Designing a nanobody against a transporter from the Patescibacteria group

Target transporter: MTGQTNLFEVLKSLQVSCDGVEYGFASVKEYQSNSDDRILGTFKENEGLTIIASKEYFETNNIQYEGPYAKLTIEVHTSLELVGLTAVLARKLADNQISANVVAGYYHDHIFVQYAVRQKAVEAIENLKEVQIK

Starting nanobody, numbered sequentially along its chain: QVQLQESGGGLVQAGGSLRLSCAASGNIDDNYLVGWYRQAPGKEREFVAGIFMTNTNYADSVKGRFTISRDNAKNTVYLQMNSLKPEDTAVYYCAALNINSNDLYWGQGTQVTVSS

A model of the two together, with the target as the first chain:
Amino acid sequence: MTGQTNLFEVLKSLQVSCDGVEYGFASVKEYQSNSDDRILGTFKENEGLTIIASKEYFETNNIQYEGPYAKLTIEVHTSLELVGLTAVLARKLADNQISANVVAGYYHDHIFVQYAVRQKAVEAIENLKEVQIK
Amino acid sequence: QVQLQESGGGLVQAGGSLRLSCAASGNIDDNYLVGWYRQAPGKEREFVAGIFMTNTNYADSVKGRFTISRDNAKNTVYLQMNSLKPEDTAVYYCAALNINSNDLYWGQGTQVTVSS
């Protein structure tokens, strides 16, 4: 059996990617076809349908949106030992004055941060890999 | 600097219970990811349980039997071990990672022996 996966070792192997796309969040009142591949996802709320999509999608369709945001993907495979990783990452970003919106996918967690601070956010998360044994 | 001291180990019969304590000399607050590890003779050190704020993780082999908890007022993290089995016999280590400084501290370990 391979060595145990644990939260400390997961942090050492942490990989974060950013695709460089500008994203946004919007709420719409009326249903629209969701066949456009620029839509990342939707979520039904009492106030309307939340849409997470590229800035380009919203601008092409004249939809008001909040953004731009960068999408940081946590490339570590999701497992039971990863429970709590998102909490650690969110806390690290908060301590660096970066607001984070977390979307948990089936395979990966994704973290949306304001686009302007995307590099700072990646650096803050990757800093966790520099574990120093005392 | 933080120094960690485990206590509560000992000899117990199978099916019994023990509570391990990890007492810290420095302030261990919600910025610390704390975990319990164990090492049986001839085996690699393995993860047992972890806690960060209110989030907890457990190794599959101990789920439902062990509970990790934290008392920030006492600077102490606990591992409640129930329904102990001979295969739980190991030296148990506490570890604490400060998520801001990335400093990782280890305790010296406490022996747990479960007799059949």

All structures and binding effects described here are computed predictions, not measurements.

Problem: How does the starting nanobody, the first baseline, respond to L33F in CDR1 and A95M in CDR3?

Solution: The variant scores below it. Leu33 and Ala95 both rest against target Phe8, and both replacements lose that contact: Phe33 meets target Val83, while Met95 meets target Leu7. The space probably cannot hold both larger side chains.

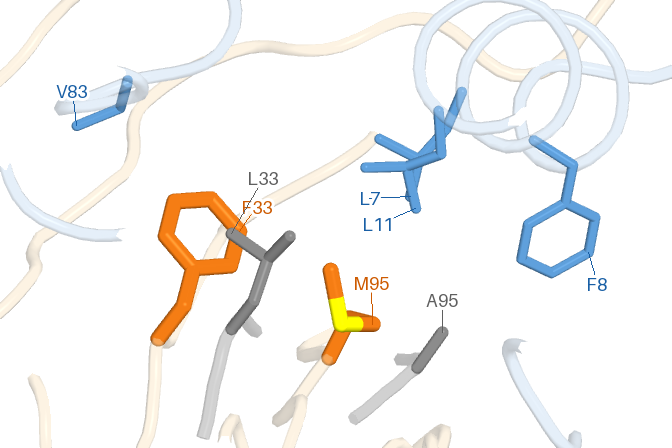
L33F and A95M, with old side chains in gray, new ones in orange, and target Leu7, Phe8 and Val83 in blue. Only one of the repeated predictions is pictured each time, with dashes for its possible hydrogen bonds; a bond that most other predictions lack is treated as absent in the text.

Problem: What follows from M53Q in CDR2 and I99D in CDR3?

Solution: The pair is predicted to be very damaging, and the nanobody cannot be placed reliably. Met53 only grazes target Arg91, whereas Ile99 packs against it, so putting a charge in place of the hydrophobic isoleucine is the likelier cause.

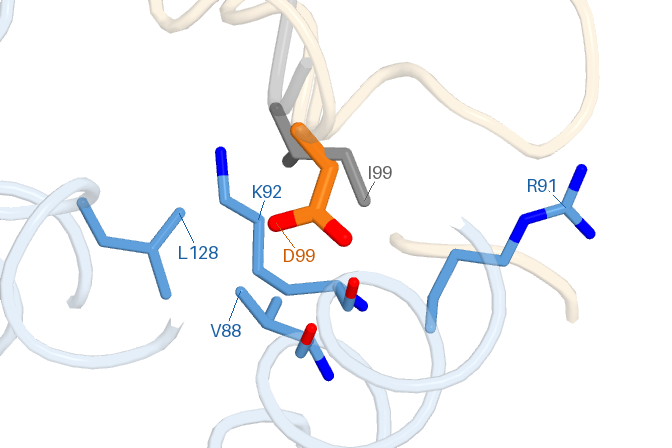
I99D beside target Val88, Arg91, Lys92 and Leu128.

Problem: How do D30N in CDR1 and N100G in CDR3 fare?

Solution: They score below the baseline. Glycine forms a backbone hydrogen bond with target Lys92 but has no side chain to replace Asn100's bond to target Asp95. Binder positions 30 and 99 also lose touch with target Arg91, which may add to the cost.

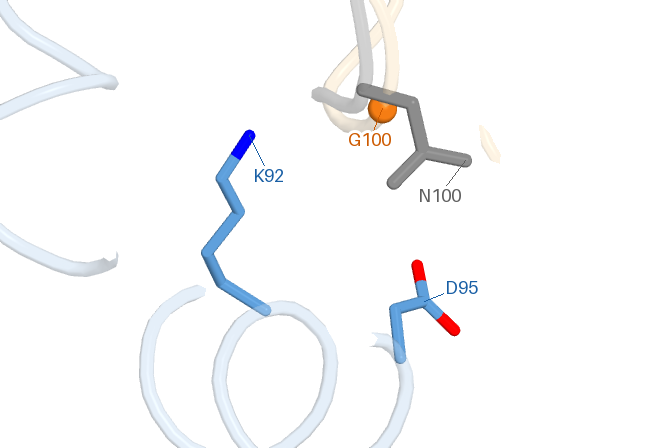
N100G with target Lys92 and Asp95.

Problem: What happens with two CDR2 swaps, F52P and N57K?

Solution: The variant scores far below the baseline, with no dependable binding geometry. Phe52 covers target Ala87, Val88 and Arg91, a helical surface that proline probably cannot span. Lysine also brings a charge to where Asn57 meets the nonpolar target Val83.

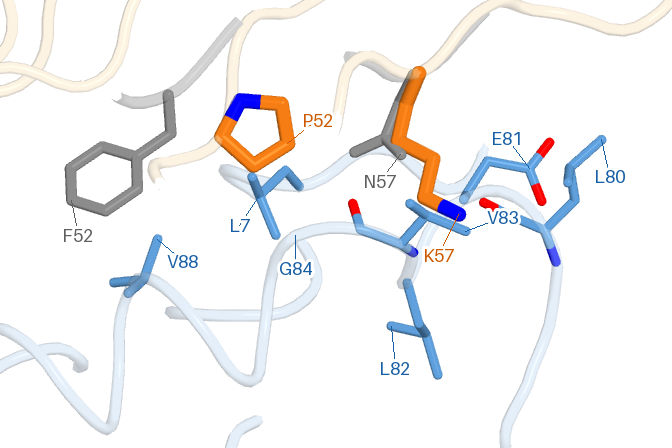
F52P and N57K, overlaid on the earlier pose, near target Val83, Gly84 and Val88.

Problem: What is the effect of M53E in CDR2 with N102T in CDR3?

Solution: The pair is predicted to be advantageous and enters the baseline. Glu53 turns a glancing contact with the positive target Arg91 into a salt bridge. Thr102 gives up asparagine's hydrogen bonds to target Asn127, but packs against target Asn127 and Leu128 and bonds to the backbone of target Glu130. Either swap could supply the gain.

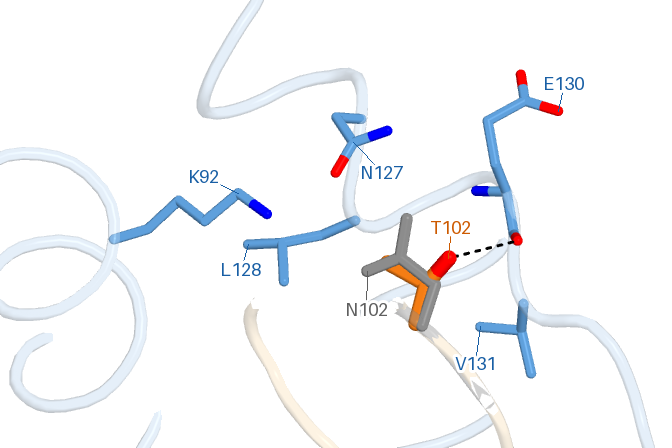
N102T among target Asn127, Leu128 and Glu130.

Problem: How does this new baseline respond to N57F and the CDR3 swap Y105S?

Solution: The result scores below it. Position 57 trades its current contact, target Leu82, for target Leu7 and Gly84. Serine loses the packing that Tyr105's ring provides against target Lys134, and Thr102 loses its bond to target Glu130, suggesting a looser CDR3.

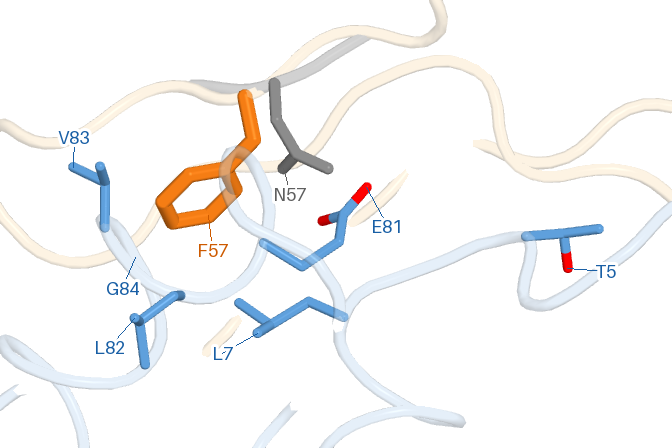
N57F near target Leu7, Leu82 and Gly84.

Problem: What if T102N restores asparagine while its neighbor undergoes D103S?

Solution: The swaps are predicted to be damaging. Asn102 regains its bonds to target Asn127 but lacks threonine's contacts with target Leu128 and the Glu130 backbone. Ser103 still touches target Lys134 but, being neutral, cannot keep the salt bridge.

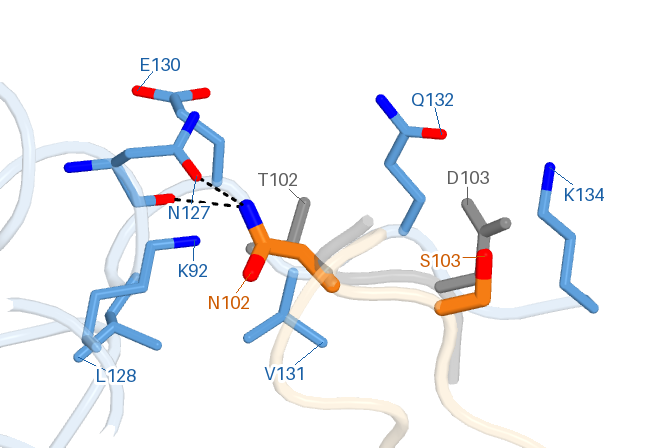
T102N and D103S alongside target Asn127, Glu130 and Lys134.

Problem: Where do D103L and L104S in CDR3 leave the design?

Solution: It scores far below the baseline. Leu104 nestles against target Phe8, Val131 and Ile133 while its backbone pairs with target Gln132 and Lys134. Small, polar serine manages only a bond to the target's Gln132 backbone, and Leu103 loses target Lys134 altogether.

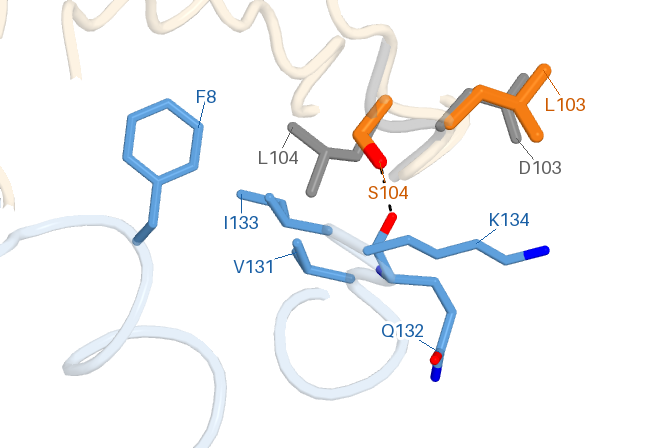
D103L and L104S with target Phe8, Val131, Ile133 and Lys134.

Problem: What do L33N and G35V do in CDR1?

Solution: They are predicted to be severely damaging, and no convincing complex emerges. Asparagine puts a polar amide where Leu33 meets the hydrophobic target Leu7 and Phe8. Gly35 has no consistent target contact, though valine there might disturb the nanobody's own packing.

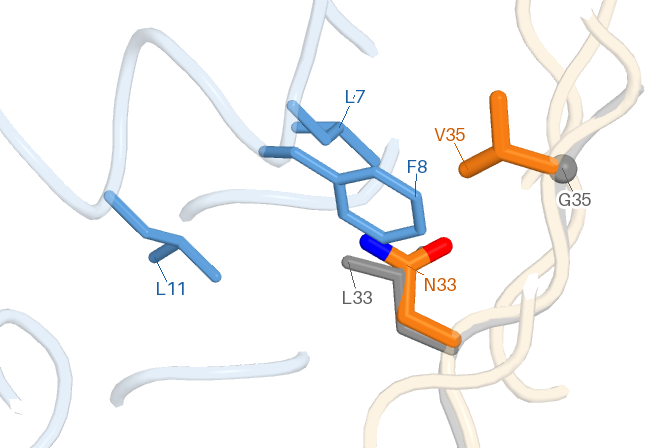
L33N and G35V, superimposed on the earlier pose, near target Leu7, Phe8 and Leu11.

Problem: How does L33S fare with the CDR2 swap T56R?

Solution: This variant scores far below the baseline, and its placement is uncertain. Thr56 merely brushes target Val83, so the loss of Leu33's hydrophobic contacts is the more plausible cause, although the bulky arginine may contribute.

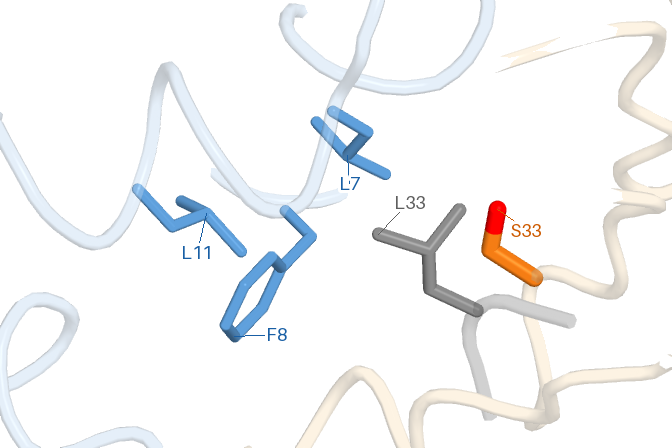
L33S facing target Leu7, Phe8 and Leu11.

Problem: What comes of combining I99M and T102K?

Solution: The combination is predicted to be highly damaging and yields no trustworthy pose. Ile99 fits against target Arg91, and Thr102 against target Asn127 and Leu128. Longer, flexible replacements may fit poorly, and lysine could be repelled by nearby target Lys92.

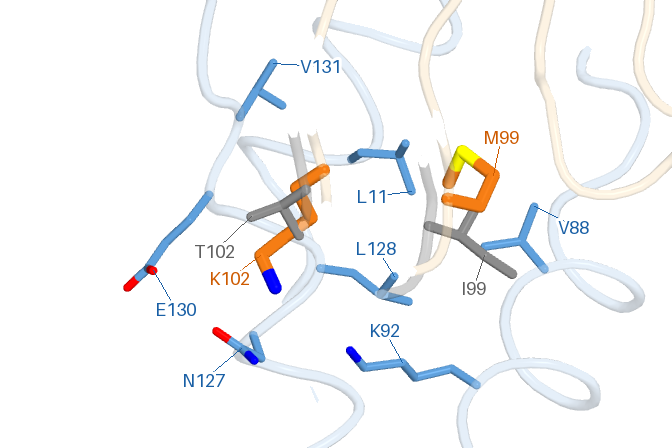
I99M and T102K near target Lys92, Asn127 and Leu128.

Problem: How does a variant with T56V and L104N compare?

Solution: It scores below the baseline. Position 56 still only skims target Val83. Asn104 touches target Gln132 and Ile133 but loses leucine's contacts with target Phe8 and Val131, and the nanobody shifts. This patch appears to prefer a nonpolar partner.

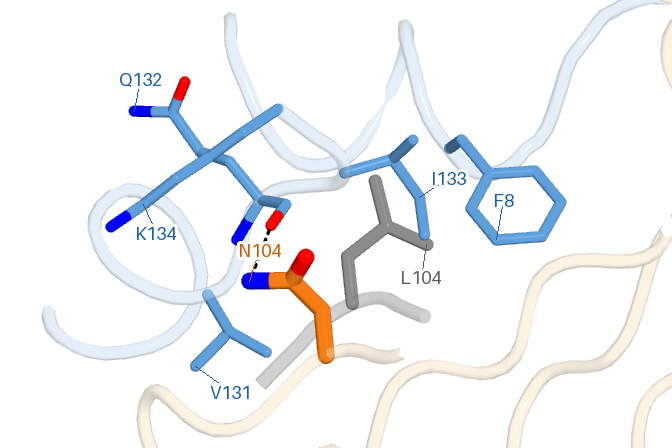
L104N beside target Phe8, Val131, Gln132 and Ile133.

Problem: What results from E53L together with T102N?

Solution: These swaps are predicted to be damaging. Uncharged Leu53 cannot form the salt bridge to target Arg91, and Asn102 again forfeits contacts with target Leu128 and the Glu130 backbone. Since both positions change together, their separate contributions remain unclear.

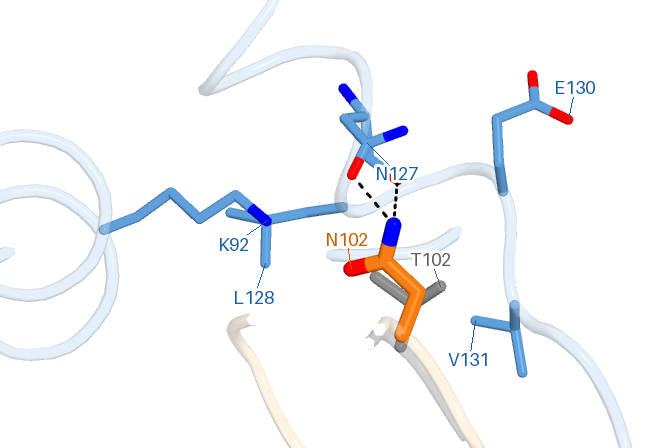
T102N with target Asn127, Leu128 and Glu130.

Problem: How do D103G and L104F affect the design?

Solution: The variant scores far below the baseline. Phe104 keeps the hydrophobic contacts, but its backbone no longer pairs with target Gln132 and Lys134. Gly103 loses target Lys134 too, and its flexibility may unsettle this stretch of CDR3.

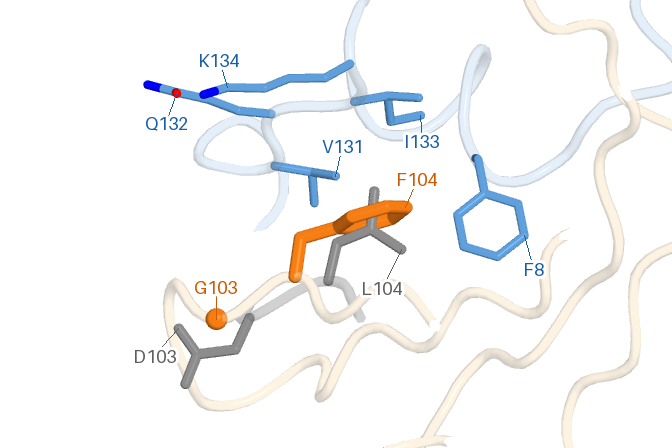
D103G and L104F near target Phe8, Gln132 and Lys134.

Problem: What happens when N57F accompanies I99L?

Solution: Together they score below the baseline. Phe57 reaches target Leu7, Val83 and Gly84, while Leu99 packs against target Val88 instead of Arg91, and Thr102 loses target Leu128. The contacts do not reveal which swap is responsible.

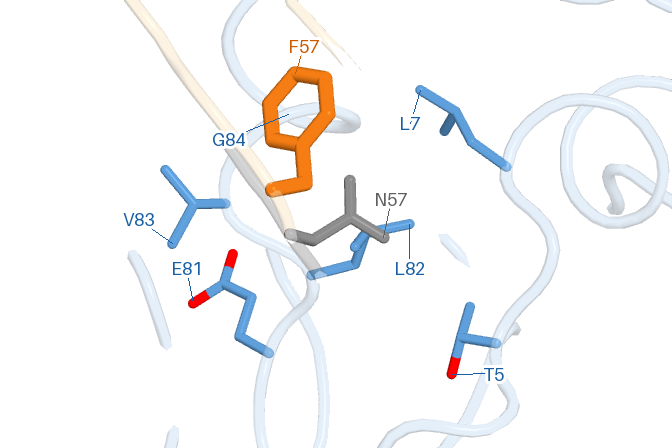
N57F next to target Leu7, Val83 and Gly84.

Problem: What is the outcome of L33E with F52R?

Solution: The pair is predicted to be very damaging, leaving no credible docked arrangement. Charges replace the hydrophobic side chains that cover target Leu7, Phe8, Ala87 and Val88. Burying charge against those nonpolar surfaces is probably costly.

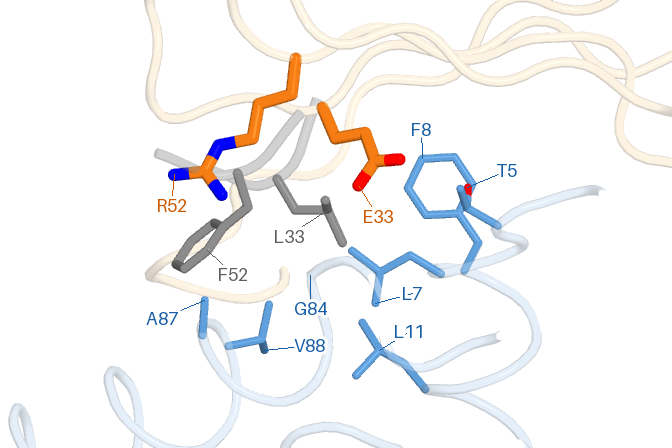
L33E and F52R with target Leu7, Phe8, Ala87 and Val88.

Problem: How does L104F fare alongside F52L?

Solution: The variant scores below the baseline. Leu52 holds target Ala87 and Val88 but misses Arg91. Phe104 keeps its backbone pairing this time and adds target Leu7, yet binder Leu97 loses target Val131, perhaps through crowding by the larger ring.

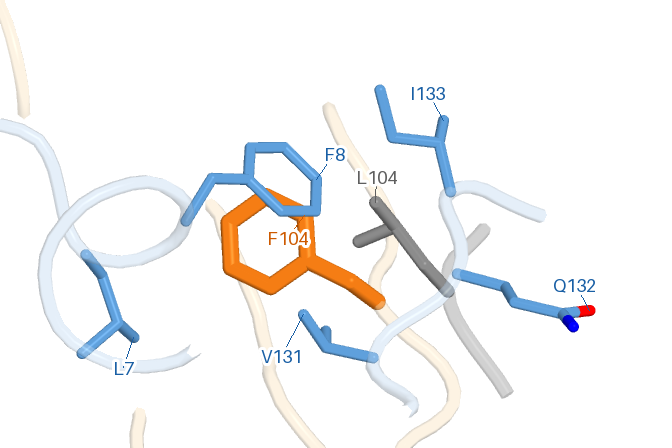
L104F among target Leu7, Phe8, Val131 and Ile133.

Problem: What do V34L in CDR1 and D103F in CDR3 produce?

Solution: The variant scores above the baseline, and both swaps are kept. Phe103 gives up the salt bridge but lies against target Gln132 and Lys134, whose long side chains plausibly suit an aromatic ring. Leu34 only grazes target Phe8. Elsewhere, binder Asp30 gains a salt bridge to target Arg91 as binder Asn31 loses its hydrogen bond there. Neither swap can be credited alone.

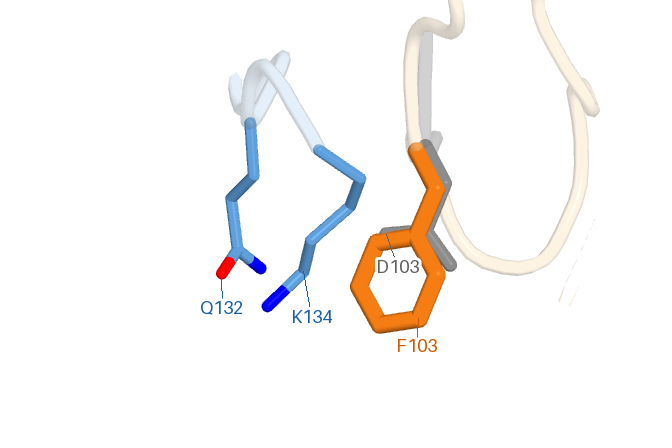
D103F beside target Gln132 and Lys134.

The best design carries V34L, M53E, N102T and D103F. It scores far above the start, and its interface is predicted with moderate confidence.

Final nanobody: QVQLQESGGGLVQAGGSLRLSCAASGNIDDNYLLGWYRQAPGKEREFVAGIFETNTNYADSVKGRFTISRDNAKNTVYLQMNSLKPEDTAVYYCAALNINSTFLYWGQGTQVTVSS

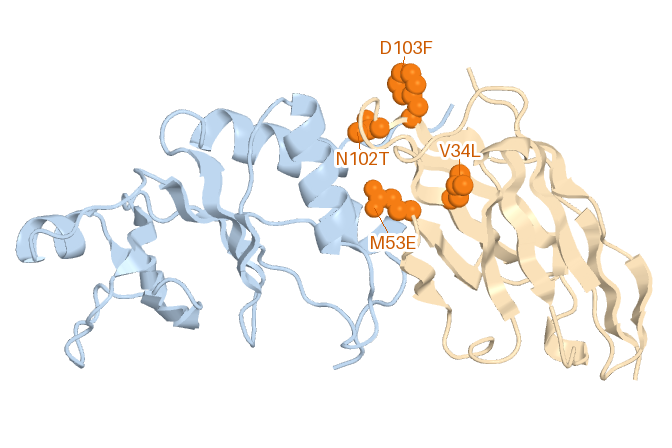
The final complex, with the target pale blue, the nanobody pale orange and the changed side chains as orange spheres.

The predictions favor a binder with well-fitted hydrophobic side chains: Leu33 against target Leu7 and Phe8, a small Ala95 against target Phe8, Phe52 and Ile99 on the target helix around Val88 and Arg91, and Leu104 against target Phe8, Val131 and Ile133. Around these, they favor acidic residues at binder positions 30 and 53 for target Arg91, and Asn100 for target Asp95. CDR3 does best when its backbone pairs with target Gln132 and Lys134, supported by a compact Thr102 and aromatic rings at 103 and 105.

Because every swap is tested in a pair, the cautions are inferences. The predictions argue against polar or charged residues at binder positions 33 and 104, extra bulk at 33 and 95 together, replacing Phe52 or Ile99, large side chains at 57, lysine at 102, and glycine at 100 or 103.